# Mutations in a minibinder against N-(5'-phosphoribosyl)anthranilate isomerase

The target was N-(5'-phosphoribosyl)anthranilate isomerase from Roseobacteraceae.

Target sequence, possibly one domain of the enzyme: MQLDFDRPRAADLSSPEIWLKTLFSSKAARDGKIIRRSLRDIRRYCGLEAFLAEVNRRGYRAFENSGQVIIFCNHAPIRRVSETANRP

Starting binder sequence: PSLSDLSPDEQEDINNFVAVPLASILKAGRVSREELLRRVMRLTFEVGRSLGMEELFSPEMEPVVREAVTMAIDEAERRAAAGEGPAAAEEESQ

Computed backbone of the complex, before any changes:
């Protein structure tokens, strides 16, 4: 049996860093578009803490709605264009 | 099917998805070219499918993805032979 020290395992090679880098390497992300991922997949493949740290590192904003996370892969201002529920 | 038969967007996605596992495996240590190919293929499919890219990373697409992985490995070897190691590229600003 080969030695187990320092040899990468498949799980190590699919670490949160790789998953997140690959997610943001897509054409949609590179083009600064909006992408969506389920909160379940984020928790499963990278964990919420690592995901939020990477989003913050990139200066993107991300919002959760009904189990889906919406990621704005750009730095442009986000403005609400609909009326708020508590408008006077 | 060939990589060049895909749309430009699909080619870009495959190439970008391949590049991340390749860089990670090379950073972790040296392996033979055969082992590198095997590991990059496995990881690329695993991550690509987990990101919902199941049509691009299906069993039918294996030859196409393998073409992209082979090209990426060849490029990495060319850069190493020319003294342009991948680690320097990661740190370069501009």
């Amino acid at each position: 049996m080969q030695l187990d020290f320092d040899r990468p395992r498949a799980a190590d090679l699919s670490s949160p860093e790789i998953w997140l880098k690959t997610l943001f390497s897509s054409k949609a992300a590179r083009d600064g578009k909006i992408i969506r991922r389920s909160l379940r997949d984020i928790r499963r493949y990278c964990g919420l803490e690592a995901f939020l740290a990477e989003v913050n590192r990139r200066g993107y904003r991300a919002f959760e709605n009904s189990g889906q996370v919406i990621i704005f892969c750009n730095h442009a201002p986000i403005r609400r264009v609909s009326e708020t529920a508590n408008r006077p | 099917p060939s990589l060049s038969d895909l749309s430009p967007d699909e080619q870009e996605d495959i190439n970008n998805f391949v590049a991340v596992p390749l860089a990670s495996i090379l950073k972790a240590g040296r392996v033979s070219r055969e082992e590198l190919l095997r590991r990059v293929m496995r990881l690329t499919f695993e991550v690509g499918r987990s990101l919902g890219m199941e049509e691009l990373f299906s069993p039918e697409m294996e030859p196409v993805v393998r073409e992209a992985v082979t090209m990426a490995i060849d490029e990495a070897e060319r850069r190493a032979a020319a003294g342009e190691g991948p680690a320097a590229a990661e740190e370069e600003s501009q």

All structures and binding outcomes described here were computed by structure prediction rather than measured.

## Round 1: p.Asp9Met and p.Ile25Val

In the binder's first helix, Asp9 lay against target Lys27 and Ile25 against target Leu13. The variant was predicted to bind worse than the starting design and was set aside. It could not be placed reliably on the target. Removing an acid beside a lysine or shortening a hydrophobic contact could each have been responsible.

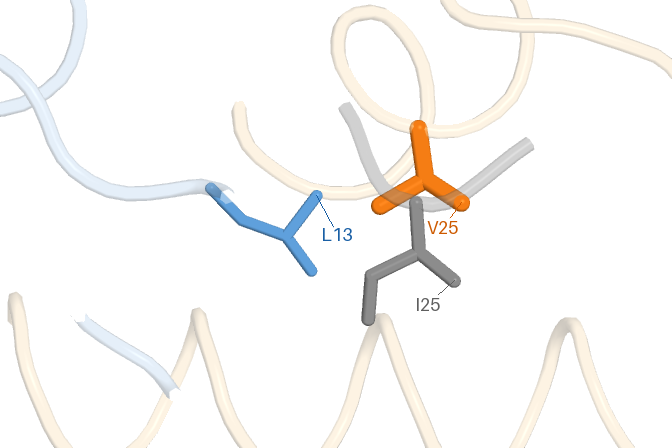
Binder mutation p.Ile25Val beside target Leu13, with the old side chain gray, the new one orange and target residues blue. The close-ups each come from a single predicted structure, whose polar contacts are dashed; the text follows the consensus of the predictions, so the two can differ.

## Round 2: p.Asp13Glu, p.Val47Ala and p.Ser50Leu

Binder Asp13 hydrogen-bonded to the backbone of target Lys27. In the second helix, Val47 touched target Trp19 and Thr22, while Ser50 hydrogen-bonded to Trp19 and rested on target Tyr45. Predicted binding was far worse, and no dependable pose emerged. Leucine cannot replace serine's hydrogen bond, alanine fills less space than valine, and glutamate may overshoot its partner, but these effects were not separated.

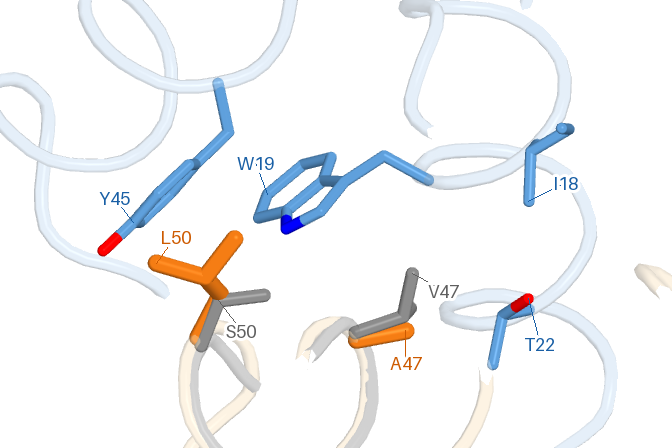
Mutations p.Ser50Leu and p.Val47Ala laid onto the earlier pose, near target Ile18, Trp19, Thr22 and Tyr45.

## Round 3: p.Asp9Arg, p.Leu43Gln and p.Leu51Met

Binder Asp9 adjoined target Lys27, and binder Leu43 covered target Leu13 and Ser14. Binder Leu51 nestled against target Trp19, Thr22 and Leu23, with a backbone hydrogen bond to target Arg37. This variant was predicted to bind far worse than the starting design, and its position was uncertain. Likely liabilities were a positive charge beside Lys27 and a polar amide against Leu13.

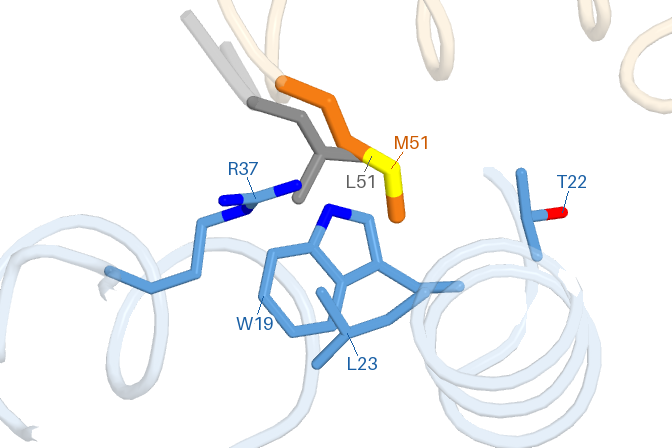
Mutation p.Leu51Met among target Trp19, Thr22, Leu23 and Arg37.

## Round 4: p.Asn16Phe

Asn16, in the binder's first helix, touched target Ser25 and hydrogen-bonded to its backbone. With phenylalanine there, the binder was predicted to bind worse, so the starting design remained in place. The new contacts could not be established, but the ring offers no substitute for the amide's hydrogen bond.

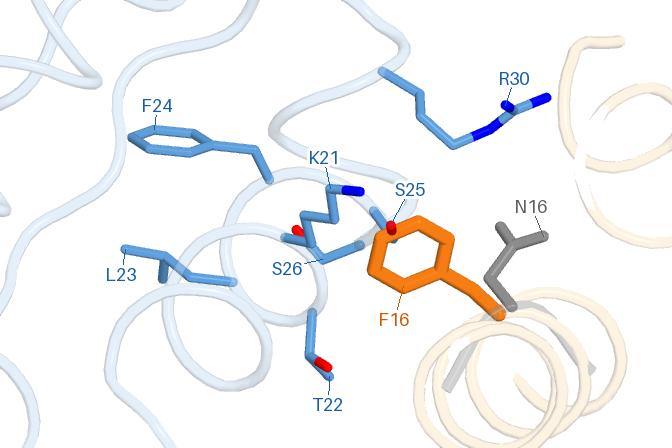
Mutation p.Asn16Phe laid onto the earlier pose, near target Lys21, Thr22, Ser25, Ser26 and Arg30.

## Round 5: p.Asp9Glu, p.Pro21Leu and p.Glu46Phe

Binder Asp9 contacted target Lys27, binder Pro21 had no consistent partner, and binder Glu46 only grazed target Ser14. The combination was predicted to bind better and became the best design so far.

Glu9 kept the contact with Lys27, Leu21 brushed target Ile18 and Thr22, and Phe46 settled against target Pro8 and Tyr45. As the pose shifted, binder Asp13 gained target Ser26 and binder Val47 lost target Trp19. The new aromatic packing may have helped, as may removing a proline from the first helix, but no mutation was isolated.

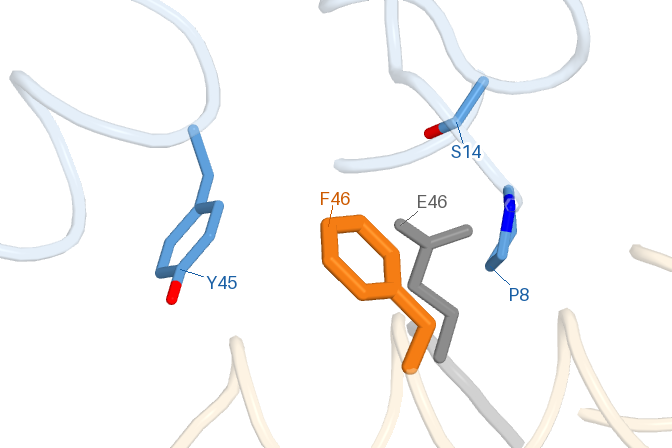
Mutation p.Glu46Phe with target Pro8, Ser14 and Tyr45.

## Round 6: p.Glu9Lys

The newly introduced binder Glu9 lay against target Lys27. Reversing its charge gave a design predicted to bind far worse than the best so far, with no trustworthy pose. Repulsion between the lysines was the simplest inference, and it also fitted the arginine variant of round 3.

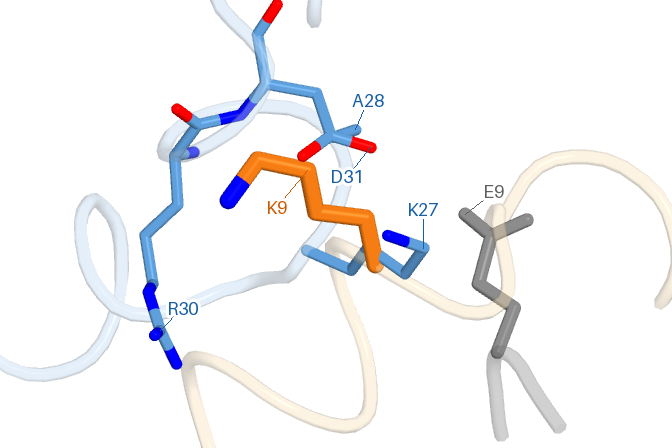
Mutation p.Glu9Lys laid onto the earlier pose, near target Lys27, Ala28, Arg30 and Asp31.

## Round 7: p.Glu12Met and p.Arg39Lys

Binder Glu12 leaned on target Lys27 and formed salt bridges with it and target Arg30, whereas binder Arg39 had no stable contact at this stage. The pair was predicted to bind far worse and could not be positioned with confidence. Loss of the salt bridges seemed a likelier cause than the conservative change at 39, although neither mutation was tested alone.

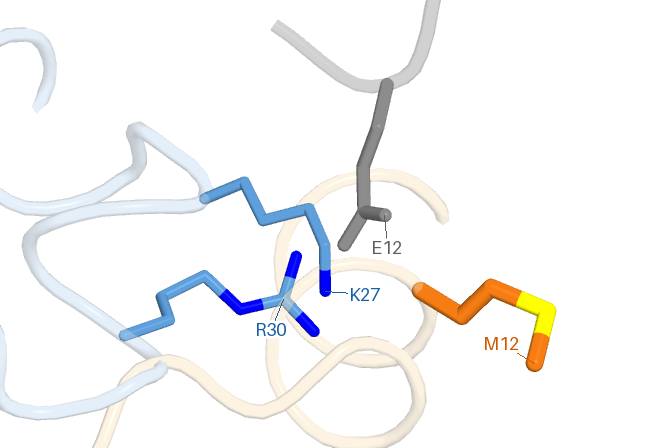
Mutation p.Glu12Met laid onto the earlier pose, beside target Lys27 and Arg30.

## Round 8: p.Asn16Leu

Binder Asn16 still touched target Ser25 and bonded to its backbone. The leucine variant was predicted to bind far worse than the best design so far, and its placement was unresolved. Leucine is close to asparagine in size, so this result and the phenylalanine result together pointed to the missing hydrogen bond more than to bulk.

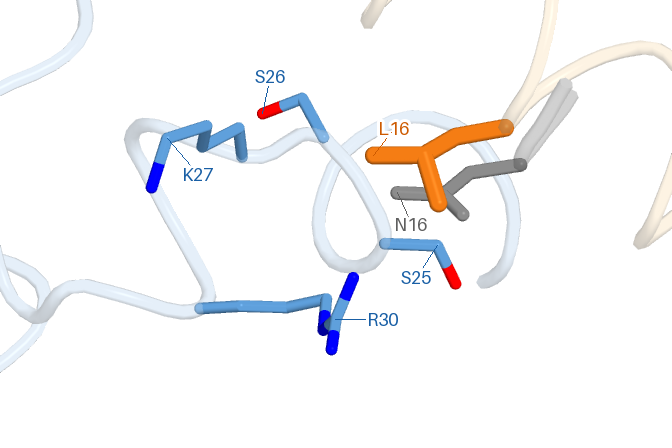
Mutation p.Asn16Leu near target Ser25, Ser26, Lys27 and Arg30.

## Round 9: p.Val47Met

Since round 5, binder Val47 had touched only target Thr22. Methionine was predicted to bind better and was carried forward. Met47 reached target Ser14, Ile18 and Trp19, while binder Arg39 gained contact with target Leu13 and binder Leu43 with target Ser14. The longer, flexible side chain probably filled a largely hydrophobic space that valine could not span.

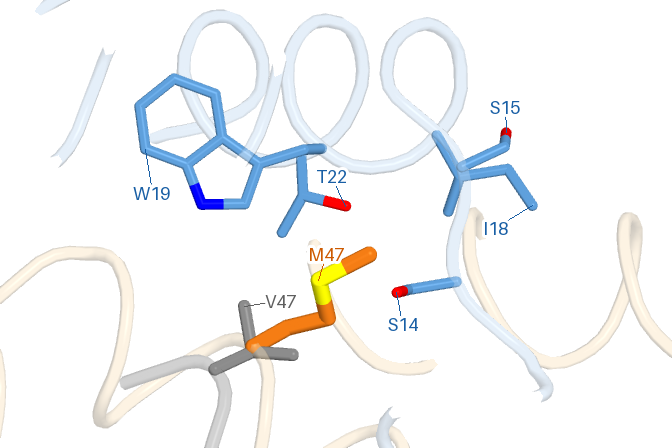
Mutation p.Val47Met among target Ser14, Ser15, Ile18, Trp19 and Thr22.

## Round 10: p.Glu9Met

Binder Glu9 continued to rest on target Lys27. The methionine variant was predicted to bind far worse than the best design so far. Met9 still touched Lys27, but the pose moved. Contact alone therefore appeared insufficient: taken with the earlier variants at this position, the result suggested that the negative charge mattered.

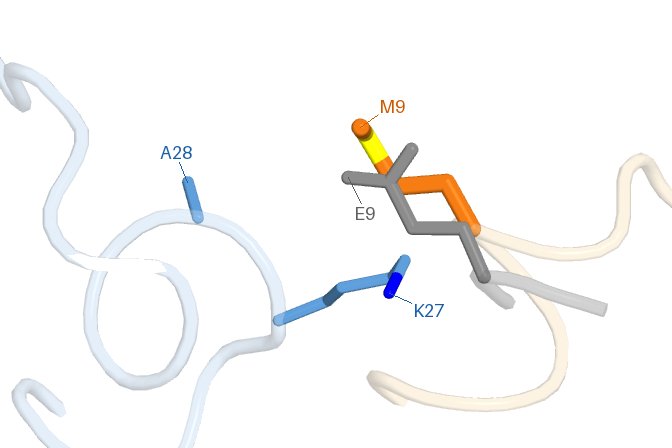
Mutation p.Glu9Met beside target Lys27 and Ala28.

## Round 11: p.Leu43Trp and p.Phe46Leu

Binder Leu43 covered target Leu13 and Ser14, and binder Phe46 now lay against target Ala10, Ala11 and Tyr45. Moving the aromatic bulk from 46 to 43 was predicted to make binding far worse, leaving no reliable pose. Tryptophan may have crowded its site, or leucine may have left part of the phenylalanine's surface uncovered.

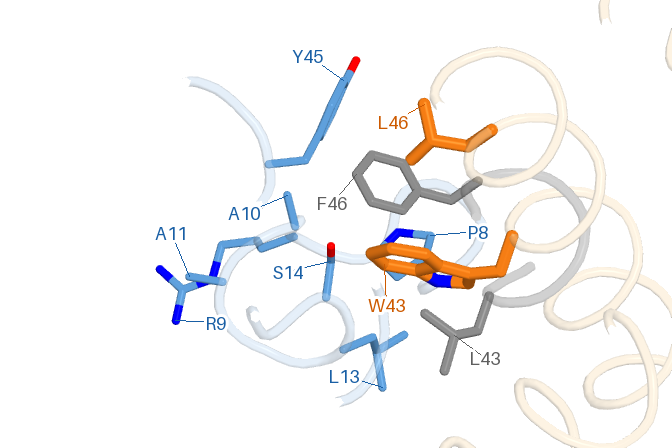
Mutations p.Phe46Leu and p.Leu43Trp near target Pro8, Ala10, Ala11, Leu13, Ser14 and Tyr45.

## Round 12: p.Ala23Gly and p.Arg38Ile

Neither Ala23 in the binder's first helix nor Arg38 in its second made a lasting contact with the target. The variant was predicted to bind better, and both mutations were retained.

Gly23 remained out of contact, but Ile38 lay against target Arg7. Binder Glu35 gained a salt bridge to Arg7, and binder Arg39 reached target Pro8. Removing a positive charge may have let Arg7 approach, although a contribution from the glycine could not be excluded.

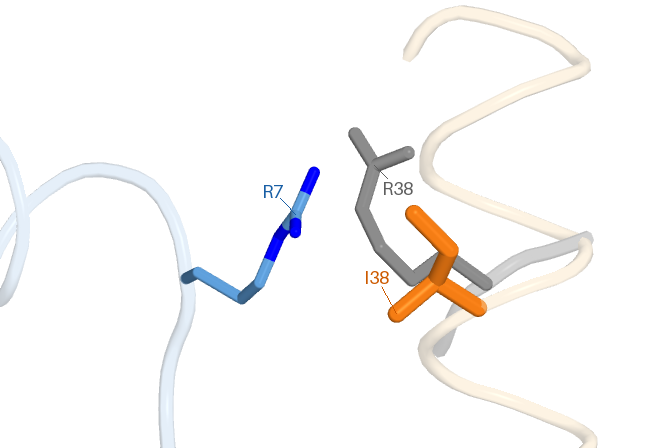
Mutation p.Arg38Ile beside target Arg7.

## Round 13: p.Phe17Tyr and p.Val20Tyr

In the first helix, binder Phe17 rested on target Thr22 and Ser26, and binder Val20 on target Lys21. With tyrosine at both positions, the binder was predicted to bind far worse than the best design so far and had no convincing placement. The added hydroxyl at 17 or the much larger side chain at 20 may not have fitted against the target helix.

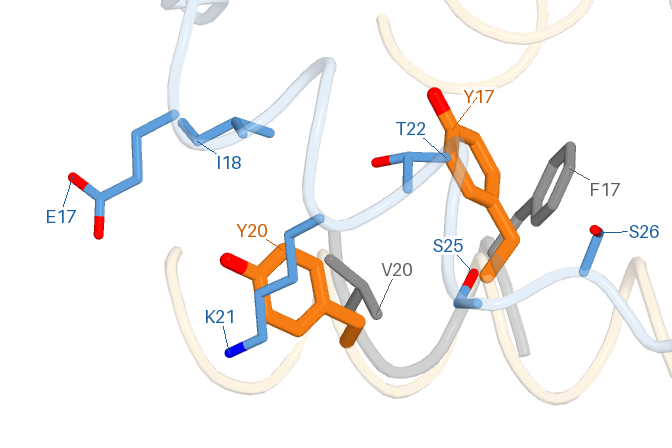
Mutations p.Phe17Tyr and p.Val20Tyr laid onto the earlier pose, near target Ile18, Lys21, Thr22, Ser25 and Ser26.

## Round 14: p.Asn16Thr, p.Leu43Ile and p.Met47Ala

Binder Asn16 bonded to the backbone of target Ser25, Leu43 covered target Leu13 and Ser14, and Met47 spanned target Ser14, Ile18 and Trp19. The prediction was for far worse binding, without a well-defined pose. Threonine may have been too short for the hydrogen bond, and alanine too small to replace methionine's packing. The effect of isoleucine's different branching was unknown.

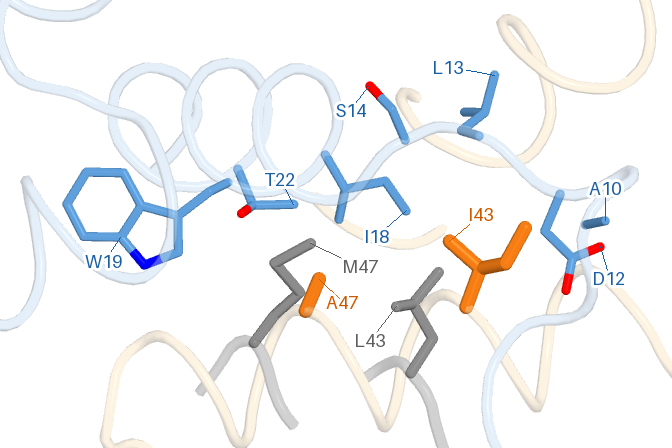
Mutations p.Met47Ala and p.Leu43Ile near target Leu13, Ser14, Ile18, Trp19 and Thr22.

## Round 15: p.Ser24Tyr

Binder Ser24 touched target Ile18. The tyrosine variant was predicted to bind about as well as the best design so far and was not adopted.

Tyr24 contacted Ile18 and target Leu13 and hydrogen-bonded to the latter's backbone. Binder Leu21 gained contact with Ile18 and binder Met47 with target Thr22, but binder Arg39 lost Leu13 and binder Leu43 lost target Ser14. The gains and losses appeared to cancel.

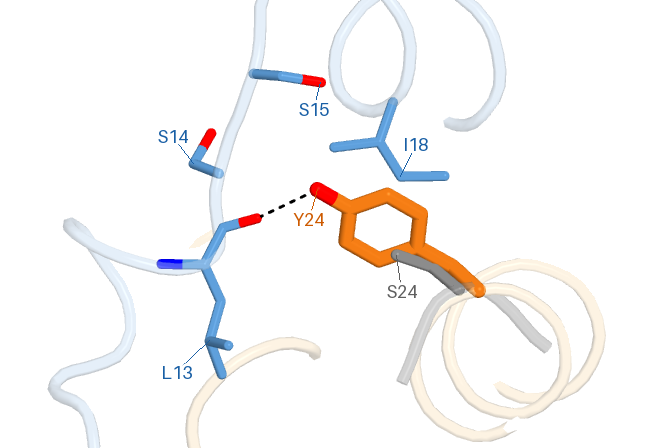
Mutation p.Ser24Tyr with target Leu13, Ser14, Ser15 and Ile18.

## Round 16: p.Glu12Pro and p.Phe46Tyr

Binder Glu12 held a salt bridge to target Lys27, and binder Phe46 sat among target Ala10, Ala11, Ser14 and Tyr45. These mutations were predicted to make binding far worse, and the pose was indeterminate. Proline removes the charge and can distort a helix, which might have sufficed, so the tyrosine's hydroxyl could not be judged separately.

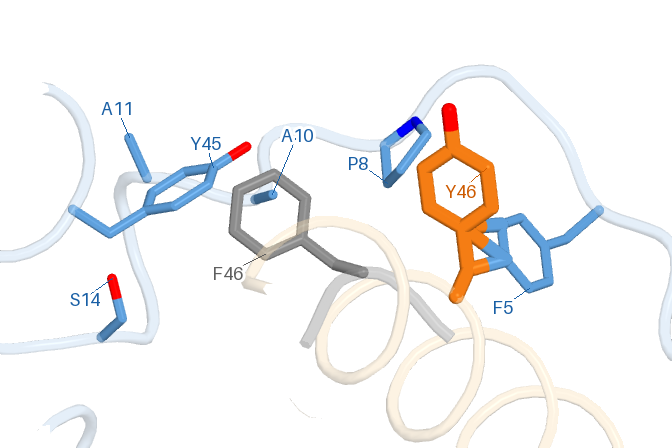
Mutation p.Phe46Tyr near target Pro8, Ala10, Ala11, Ser14 and Tyr45.

## Round 17: p.Leu43Lys and p.Leu51Asp

Binder Leu43 lay on target Leu13 and Ser14. Binder Leu51 lay on target Trp19, Thr22 and Leu23, its backbone bonded to target Arg37. The variant was predicted to bind far worse, with no credible placement. Both mutations put charges against largely nonpolar surfaces, where shedding water would probably be costly.

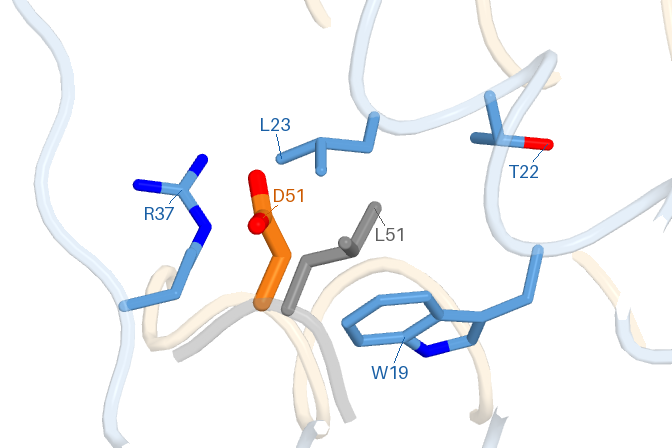
Mutation p.Leu51Asp laid onto the earlier pose, among target Trp19, Thr22, Leu23 and Arg37.

## Round 18: p.Phe17Thr, p.Val20Gln and p.Met47Val

Binder Phe17 contacted target Thr22 and Ser26, Val20 contacted target Lys21, and Met47 contacted target Ser14, Ile18 and Trp19. Relative to the best design so far, this variant was predicted to bind far worse, and its pose was unreliable. Restoring valine presumably undid the gain of round 9. Because earlier designs had found a pose with Val47, the polar replacements at 17 and 20 probably contributed too.

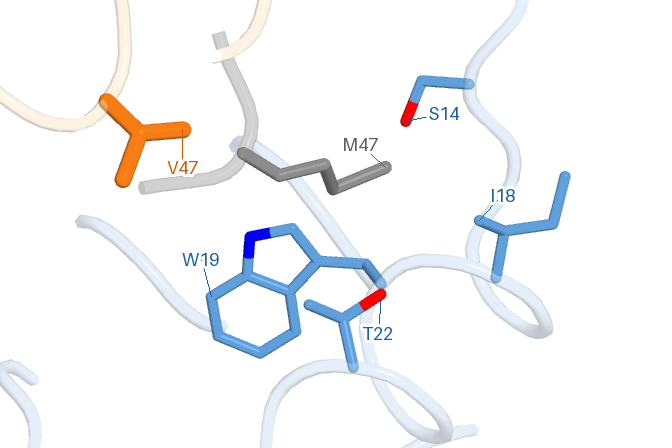
Mutation p.Met47Val laid onto the earlier pose, near target Ser14, Ile18, Trp19 and Thr22.

## The final design

The best design overall came from round 12 and carried p.Asp9Glu, p.Pro21Leu, p.Ala23Gly, p.Arg38Ile, p.Glu46Phe and p.Val47Met. It was predicted to bind far better than the starting design, and its interface was modelled with confidence.

Final binder sequence: PSLSDLSPEEQEDINNFVAVLLGSILKAGRVSREELLIRVMRLTFFMGRSLGMEELFSPEMEPVVREAVTMAIDEAERRAAAGEGPAAAEEESQ

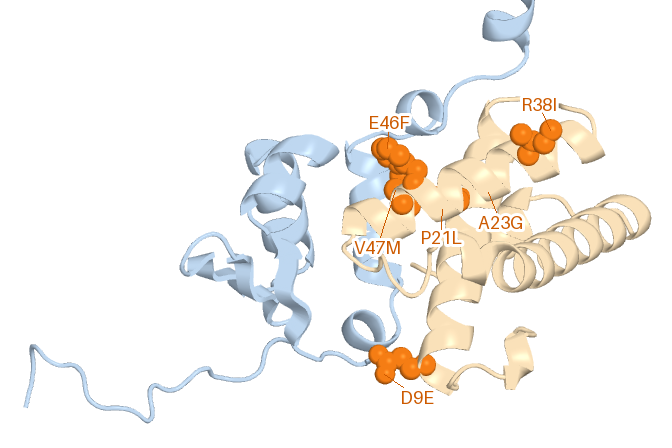
The final complex, with the target pale blue, the binder pale orange and side chains that differ from the start shown as orange spheres.

## What the target wanted from a binder

Along the binder's first helix, the predictions favored acidic residues at 9 and 12 facing target Lys27, and asparagine at 16 to bond with the backbone of target Ser25. Binder Asp13, Phe17 and Val20 completed this face, though they were changed only in combinations. Position 24 accepted either serine or tyrosine.

Along the second helix, the predictions favored hydrophobic side chains: leucine at 43 against target Leu13, phenylalanine at 46 against target Ala10, Ala11 and Tyr45, methionine at 47 reaching target Ile18 and Trp19, and leucine at 51 against target Trp19 and Leu23. Binder Ser50 supplied a hydrogen bond to Trp19, while binder Glu35 and Ile38 complemented target Arg7. Of these choices, only Met47 was supported by a single mutation.

The predictions most clearly disfavored losing the acid at 9 or placing a hydrophobic residue at 16. Less directly, they argued against neutralizing 12, shortening 47, or putting polar or charged side chains on the hydrophobic surfaces met by 43 and 51.